Scientist: A leucine in a loop near the target's C terminus stands out, with side chains from two binder helices gathered around it. The target is a ubiquitin family protein from Giardia, and the binder is a 72-residue minibinder.

Target: MGIWIIATDDNATKAAVNIDPKATVFDLKRELEKHYCCEPEFMVLSYNGYTLENELTLEECRLQTHSQVFVHARLIGV

Starting binder: SSKAKMIANQANQILAMTEDQLIDFIKKHAKHLEKIINRLQELIDAGEDAPQAAKLIKRLEKRVKRVEKKMQ

Predicted structure:
């Protein structure tokens, strides 16, 4: 069973994605790429003030259904 | 649309780079730059924010051309 993650960008645009909590943050970025036109390589996700690292699972980041993550594109310094 | 704003945001980040940053970005991520330009062209073709998208494409192409002389 998946969890529902609510993503929000700087323009207050929201997307909801259902994803396996055992999936990685990188997998979440690939799902969000479908909504935000930003490659995972340039996508920065934050949750509760922490930048989410690609190799961690969503459950390791303590994400739950209806958790809200913030999405940014960062091209400088990549 | 929200996709239009995200693409414009990325284009503006590229336009804000120094020439050295842009050279590095082109060397590492030429495909992503091409994708941004293609997405801007799609906005023009759809008639969505076409004047802004066309302006961004023109500015991007001008910056890239100038920097390519330096990459020689």
């Amino acid at each position: 069973m998946g969890i529902w993650i609510i993503a929000t960008d700087d323009n207050a645009t929201k997307a909801a994605v259902n994803i396996d909590p055992k999936a990685t943050v990188f997998d979440l970025k690939r799902e969000l790429e479908k909504h935000y036109c930003c490659e995972p390589e340039f996508m920065v996700l934050s949750y509760n003030g922490y930048t989410l690292e690609n190799e961690l699972t969503l459950e390791e980041c303590r994400l739950q259904t209806h958790s809200q993550v913030f999405v940014h594109a960062r091209l400088i310094g990549v | 649309s929200s996709k239009a704003k995200m693409i414009a945001n990325q284009a503006n980040q590229i336009l804000a780079m120094t020439e050295d940053q842009l050279i590095d970005f082109i060397k590492k991520h030429a495909k992503h730059l091409e994708k941004i330009i293609n997405r801007l062209q799609e906005l023009i073709d759809a008639g969505e924010d076409a004047p802004q998208a066309a302006k961004l494409i023109k500015r991007l192409e001008k910056r890239v051309k100038r920097v390519e002389k330096k990459m020689q």

Colleague: That is target Leu75; residues I don't assign to the target are the binder's. All structures and binding outcomes here are computed predictions, not experimental measurements.

Scientist: What does K3L/Q21W do? Our Lys3, in helix 1, rests against target Cys37, and Gln21, in helix 2, grazes target Ile76.

Colleague: Predicted affinity decreases sharply. No reliable bound arrangement emerges, so contacts can't tell us which swap is responsible. The starting design remains the current lead.

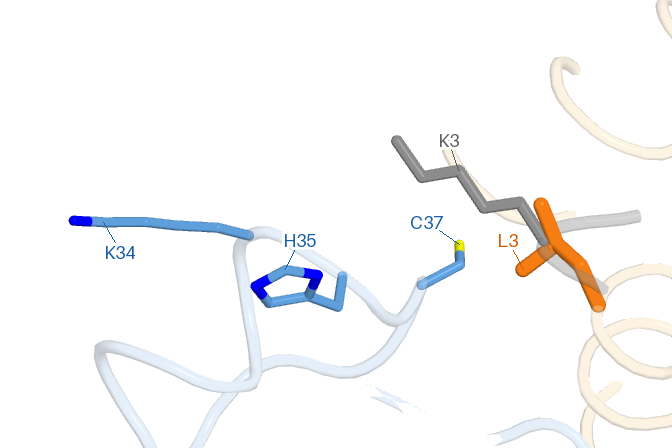
K3L near target Lys34, His35 and Cys37, with the old side chain gray, the new one orange and target residues blue. The close-ups each come from a single predicted structure, whose polar contacts are dashed; only those that persist from model to model count as bonds in the text.

Scientist: And M6F/H32R? Met6 lies against target Asp9 and Tyr36, and His32, in helix 3, against target Glu39 and Phe42.

Colleague: Computed binding is about level, so neither swap is kept. Phe6 also reaches target Cys38, Val71 and Ala73, while Arg32 adds a salt bridge to target Glu39 and a hydrogen bond to the target's Cys37 backbone. But Lys3 leaves target Cys37 and Phe25 leaves target Phe42, which may cancel the gains.

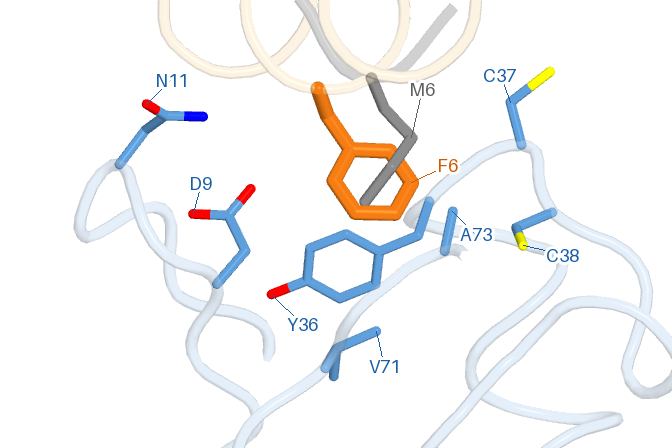
M6F among target Asp9, Tyr36, Cys38, Val71 and Ala73.

Scientist: What about N9T/Q13G? Asn9 brushes target Ala73, and Gln13 hydrogen-bonds to the target backbone at Ala73 and Leu75.

Colleague: That mutant is predicted to bind far worse, with no trustworthy placement on the target. Glycine cannot make those side-chain bonds and tends to loosen helices, a plausible cause, though Thr9 may contribute.

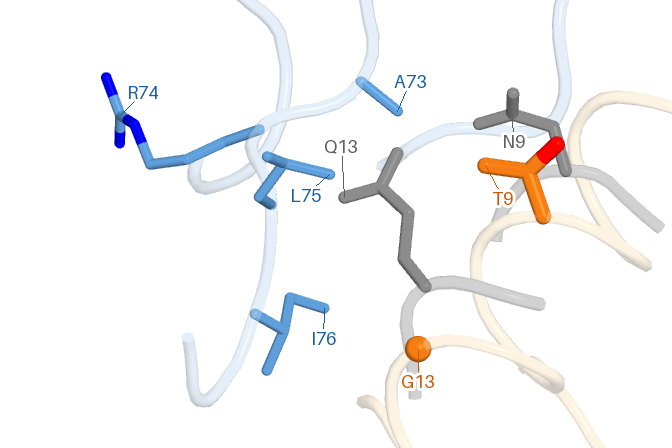
N9T/Q13G beside target Ala73, Arg74, Leu75 and Ile76.

Scientist: Take Q10M/I14L. Gln10 hydrogen-bonds to the target's Cys37 backbone and touches its Ala73 and Leu75; Ile14 meets that same leucine.

Colleague: The modelled interface improves, and this becomes the current lead. Met10 gives up the hydrogen bond but adds target Cys38, while Leu14 stays on target Leu75. Elsewhere, Arg39 gains target Cys37 and Met6 loses target Asp9. A better nonpolar fit may explain it, but neither swap can be credited alone.

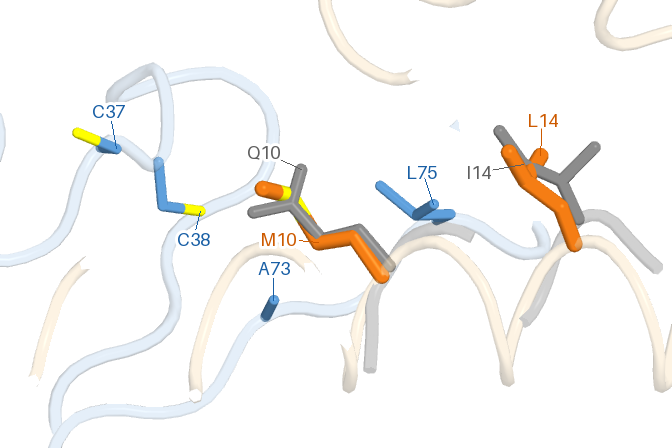
Q10M/I14L with target Cys37, Cys38, Ala73 and Leu75.

Scientist: How does K3T/K28W compare with that? Lys3 sits on target Cys37, and Lys28, in helix 2, only skims target Val78.

Colleague: Computed binding goes down steeply, and the complex can't be modelled with confidence. Both mutants replacing Lys3 fare badly, but each also introduces a bulky tryptophan, so the lysine's importance is uncertain.

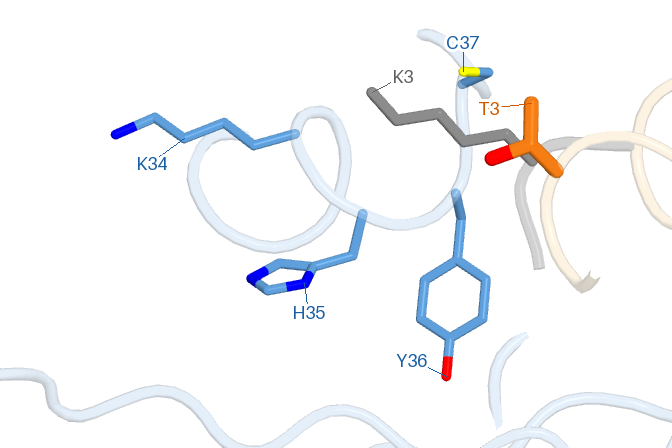
K3T near target Lys34, His35, Tyr36 and Cys37.

Scientist: And K28S/R39K? Lys28 has that glancing contact, while Arg39, in helix 3, touches target Cys37, bonds to its backbone and forms a salt bridge with target Glu39.

Colleague: Predicted affinity decreases. Lys39 keeps only the packing against target Cys37, Ser28 has no lasting contact, and His29 stops packing against target Val78. Lysine preserves the charge, but perhaps cannot span two partners as arginine's broad guanidinium group can.

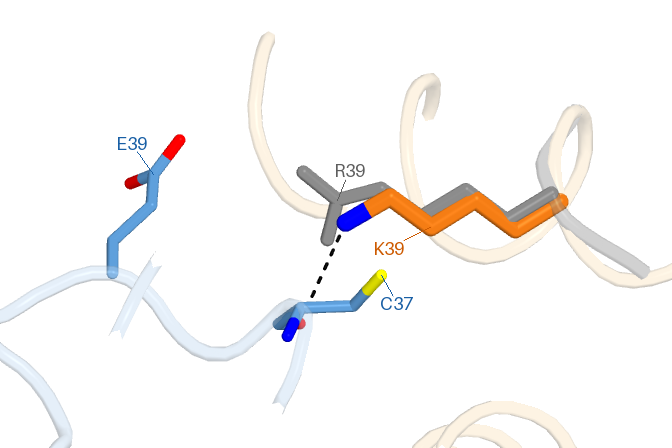
R39K beside target Cys37 and Glu39.

Scientist: What happens with S2A/K5N, at the start of helix 1? Ser2 contacts target Thr13, and Lys5 contacts target Asn11.

Colleague: Predicted affinity increases, and both swaps join the current lead. The old contacts persist, Ala2 adds target Tyr36, and Asn5 hydrogen-bonds to target Thr13. A methyl group suits an aromatic neighbour and an amide suits a hydroxyl, so either could be helping.

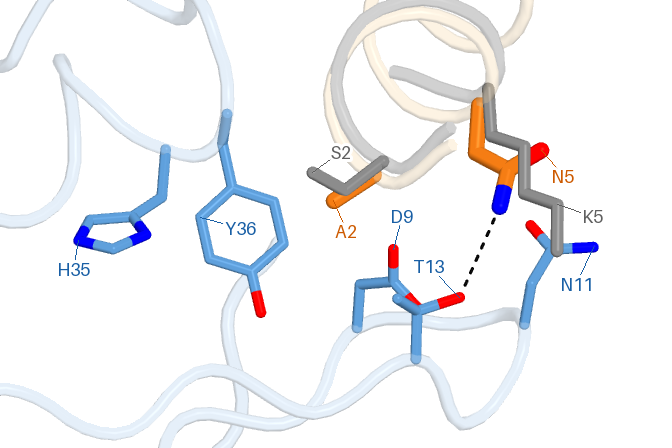
S2A/K5N with target Asn11, Thr13 and Tyr36.

Scientist: How about K35E/R39E? Lys35 and Arg39 both form salt bridges with target Glu39, and Arg39 also holds target Cys37.

Colleague: The modelled interface deteriorates. Glu35 puts a negative charge beside target Glu39, the binder's own Glu39 finds no stable partner, and Lys3 loses a contact with target His35. Trading attraction for repulsion is the likely cost.

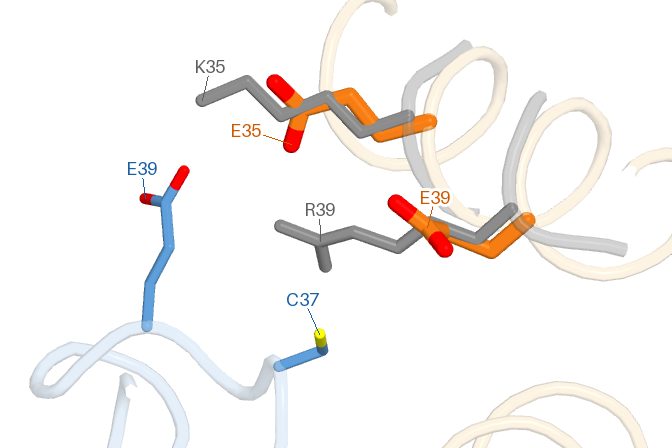
K35E/R39E near target Cys37 and Glu39.

Scientist: Consider M10L/Q13E. Met10 lies against target Cys38, Ala73 and Leu75, and Gln13 bonds to the backbone of the latter two.

Colleague: It is predicted to bind much worse, and no convincing complex forms in the model. Glutamate cannot donate hydrogen bonds as glutamine can. Both mutants lacking Gln13 fit a need for that amide, although neither changes it alone.

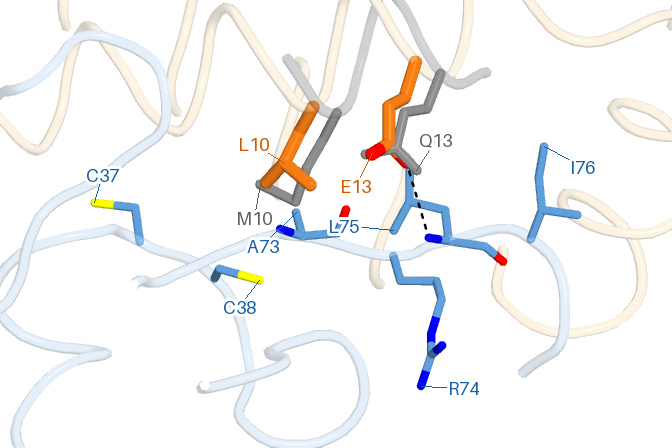
M10L/Q13E beside target Cys37, Cys38, Ala73 and Leu75.

Scientist: And L14F/K35E? Leu14 leans on target Leu75, and Lys35 pairs with target Glu39.

Colleague: Here computed binding goes down a long way. Phe14 still touches target Leu75, but Glu35 faces the like charge of target Glu39, and Arg39 loses its salt bridge too. Repulsion probably matters again, and the larger ring may add a cost of its own.

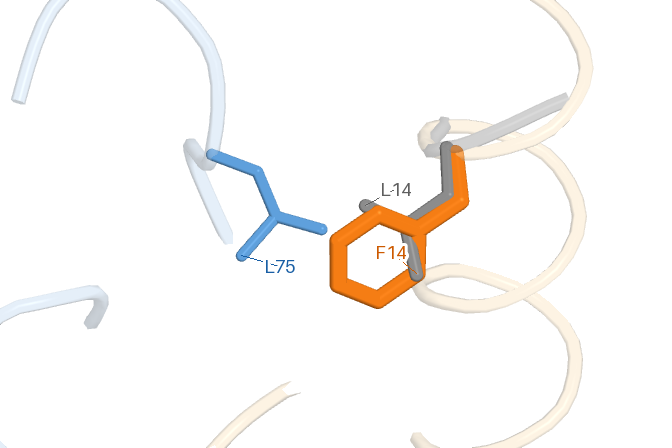
L14F next to target Leu75.

Scientist: What of L14V/M17A? Both old side chains touch target Leu75, and Met17, in the loop after helix 1, also covers target Ile76.

Colleague: This mutant is predicted to bind worse. Val14 hardly reaches target Leu75, Ala17 retains only target Ile76, and Gln13 stops packing against target Leu75. His29 also loses a hydrogen bond to the target's Val78 backbone. Gln21 and Phe25 pick up target Ile76, apparently too little to make up for uncovering the leucine.

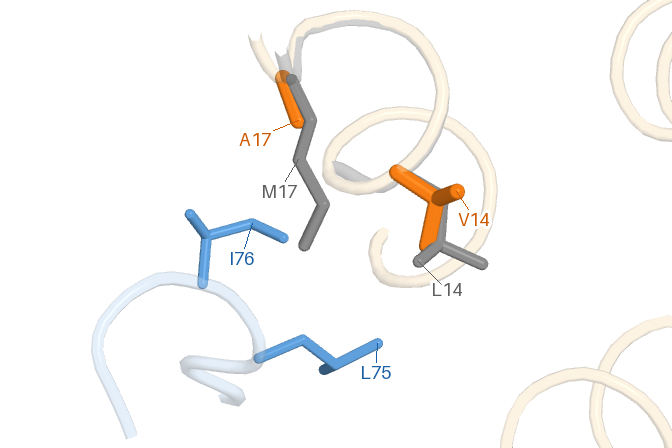
L14V/M17A with target Leu75 and Ile76.

Scientist: In helix 2, what does F25M/K28I do? Phe25 spans target Phe42 and Leu75, while Lys28 just reaches target Val78.

Colleague: The modelled interface deteriorates badly. Neither new residue keeps a steady hold on the target, and His29 again loses its bond to target Val78. Losing the aromatic bridge between two hydrophobic residues seems the likelier cause.

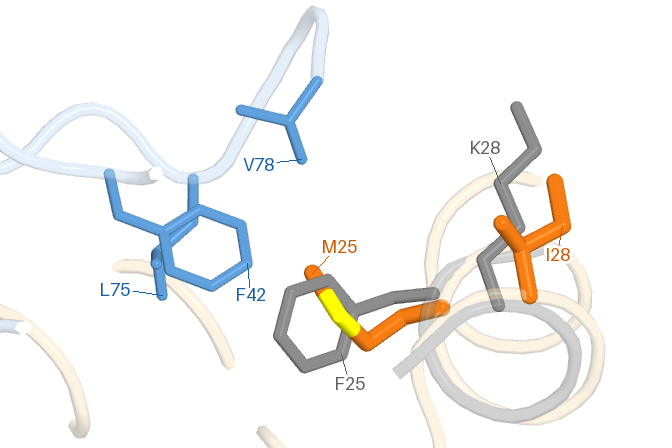
F25M/K28I near target Phe42, Leu75 and Val78.

Scientist: And N5K/H32F? Asn5 touches target Asn11 and bonds to target Thr13. His32 rests on target Glu39 and Phe42, hydrogen-bonding to the glutamate.

Colleague: There is a large decrease in predicted affinity. Both positions keep their packing, Phe32 adds target Cys38 and Lys35 gains target Cys37, but both hydrogen bonds vanish. Lys3, Met6 and Phe25 also lose target Cys37, Cys38 and Leu75, respectively. The added packing seems a poor substitute for what is lost.

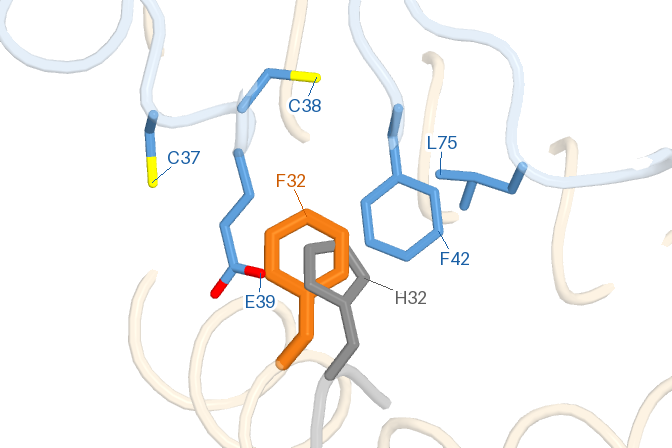
H32F among target Cys38, Glu39 and Phe42.

Scientist: How does A2T/F25V fare? Ala2 sits against target Thr13 and Tyr36, and Phe25 against target Phe42 and Leu75.

Colleague: Computed binding goes down heavily, leaving no dependable structure to inspect. Both newcomers are beta-branched, which helices tend to disfavor, and valine is probably too short to replace the ring. Their effects can't be separated.

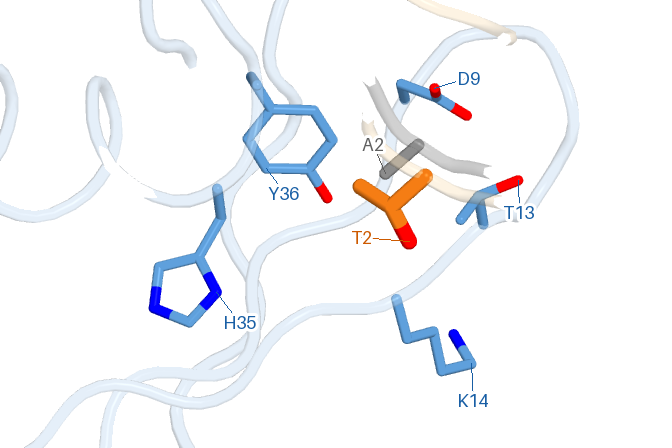
A2T near target Asp9, Thr13 and Tyr36.

Scientist: What about M6F/L14I? In the current lead, Met6 touches target Tyr36, Cys38 and Ala73, and Leu14 touches target Leu75.

Colleague: The mutant is predicted to bind far worse. Ile14 keeps its partner and Phe6 adds target Asp9, Val71 and His72, yet Ala2 loses target Tyr36 and Lys3 loses target His35 and Cys37. The ring may displace the start of helix 1, since Lys3 loses contact in both Phe6 mutants. The earlier one came out level, though, so the accompanying swap or the background probably matters.

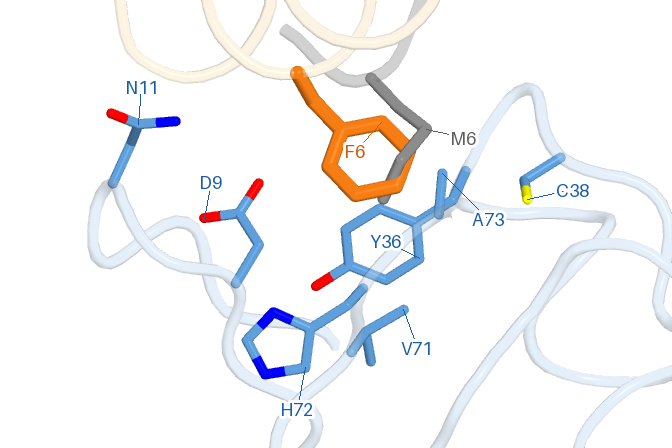
M6F with target Asp9, Tyr36, Cys38, Val71, His72 and Ala73.

Scientist: And M10Q/H32Y? Met10 contacts target Cys38, Ala73 and Leu75, while His32 bonds to target Glu39 and lies against target Phe42.

Colleague: Computed binding goes up, making this the current lead. Gln10 keeps that packing and restores the bond to the target's Cys37 backbone. Tyr32 keeps histidine's neighbours and hydrogen-bonds to the backbone of target Glu39. Met6 gains target Val71, although Arg39 loses its hydrogen bond and salt bridge. The new backbone bonds may outweigh those losses, but neither swap is isolated.

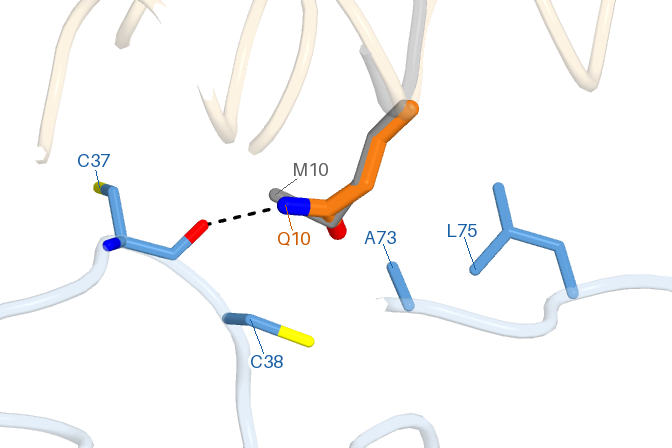
M10Q beside target Cys37, Cys38, Ala73 and Leu75.

Scientist: Which design is best overall?

Colleague: That one. It carries S2A/K5N/I14L/H32Y, with position 10 back to glutamine. It is predicted to bind far better than the start, and its interface is modelled with confidence.

Final binder: SAKANMIANQANQLLAMTEDQLIDFIKKHAKYLEKIINRLQELIDAGEDAPQAAKLIKRLEKRVKRVEKKMQ

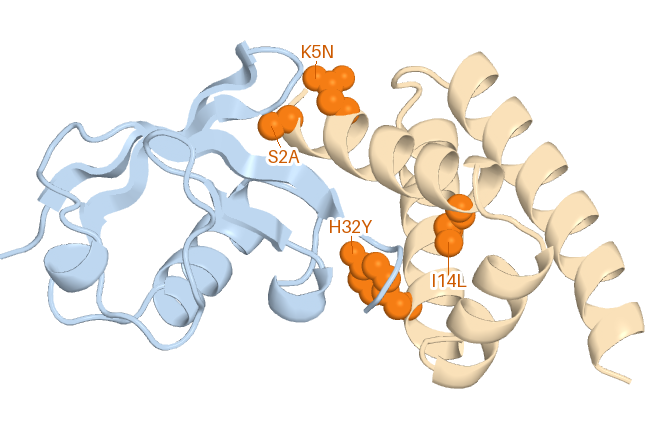
The whole final complex, with the target pale blue, the binder pale orange and side chains that differ from the start as orange spheres.

Scientist: So what does this target want from a binder?

Colleague: The swaps come in pairs, so single-position preferences are inferences. The predictions favor hydrophobic cover for target Leu75 from Leu14, Met17 and Phe25, whose ring also reaches target Phe42. Around that, they favor hydrogen bonds to the target backbone from Gln13, His29 and a polar aromatic, Tyr32. Position 10 accommodates glutamine or methionine. Early in helix 1, they favor small Ala2 and flexible Met6 against target Tyr36, Lys3 by target Cys37, and the Asn5 amide by target Thr13. Near target Glu39, they favor keeping Lys35 and Arg39 positive.

They argue against acidic residues facing that glutamate, smaller side chains around target Leu75, and giving up the Gln13 amide or the Phe25 ring. Extra bulk looks unhelpful when its new contacts come at the expense of its neighbours'.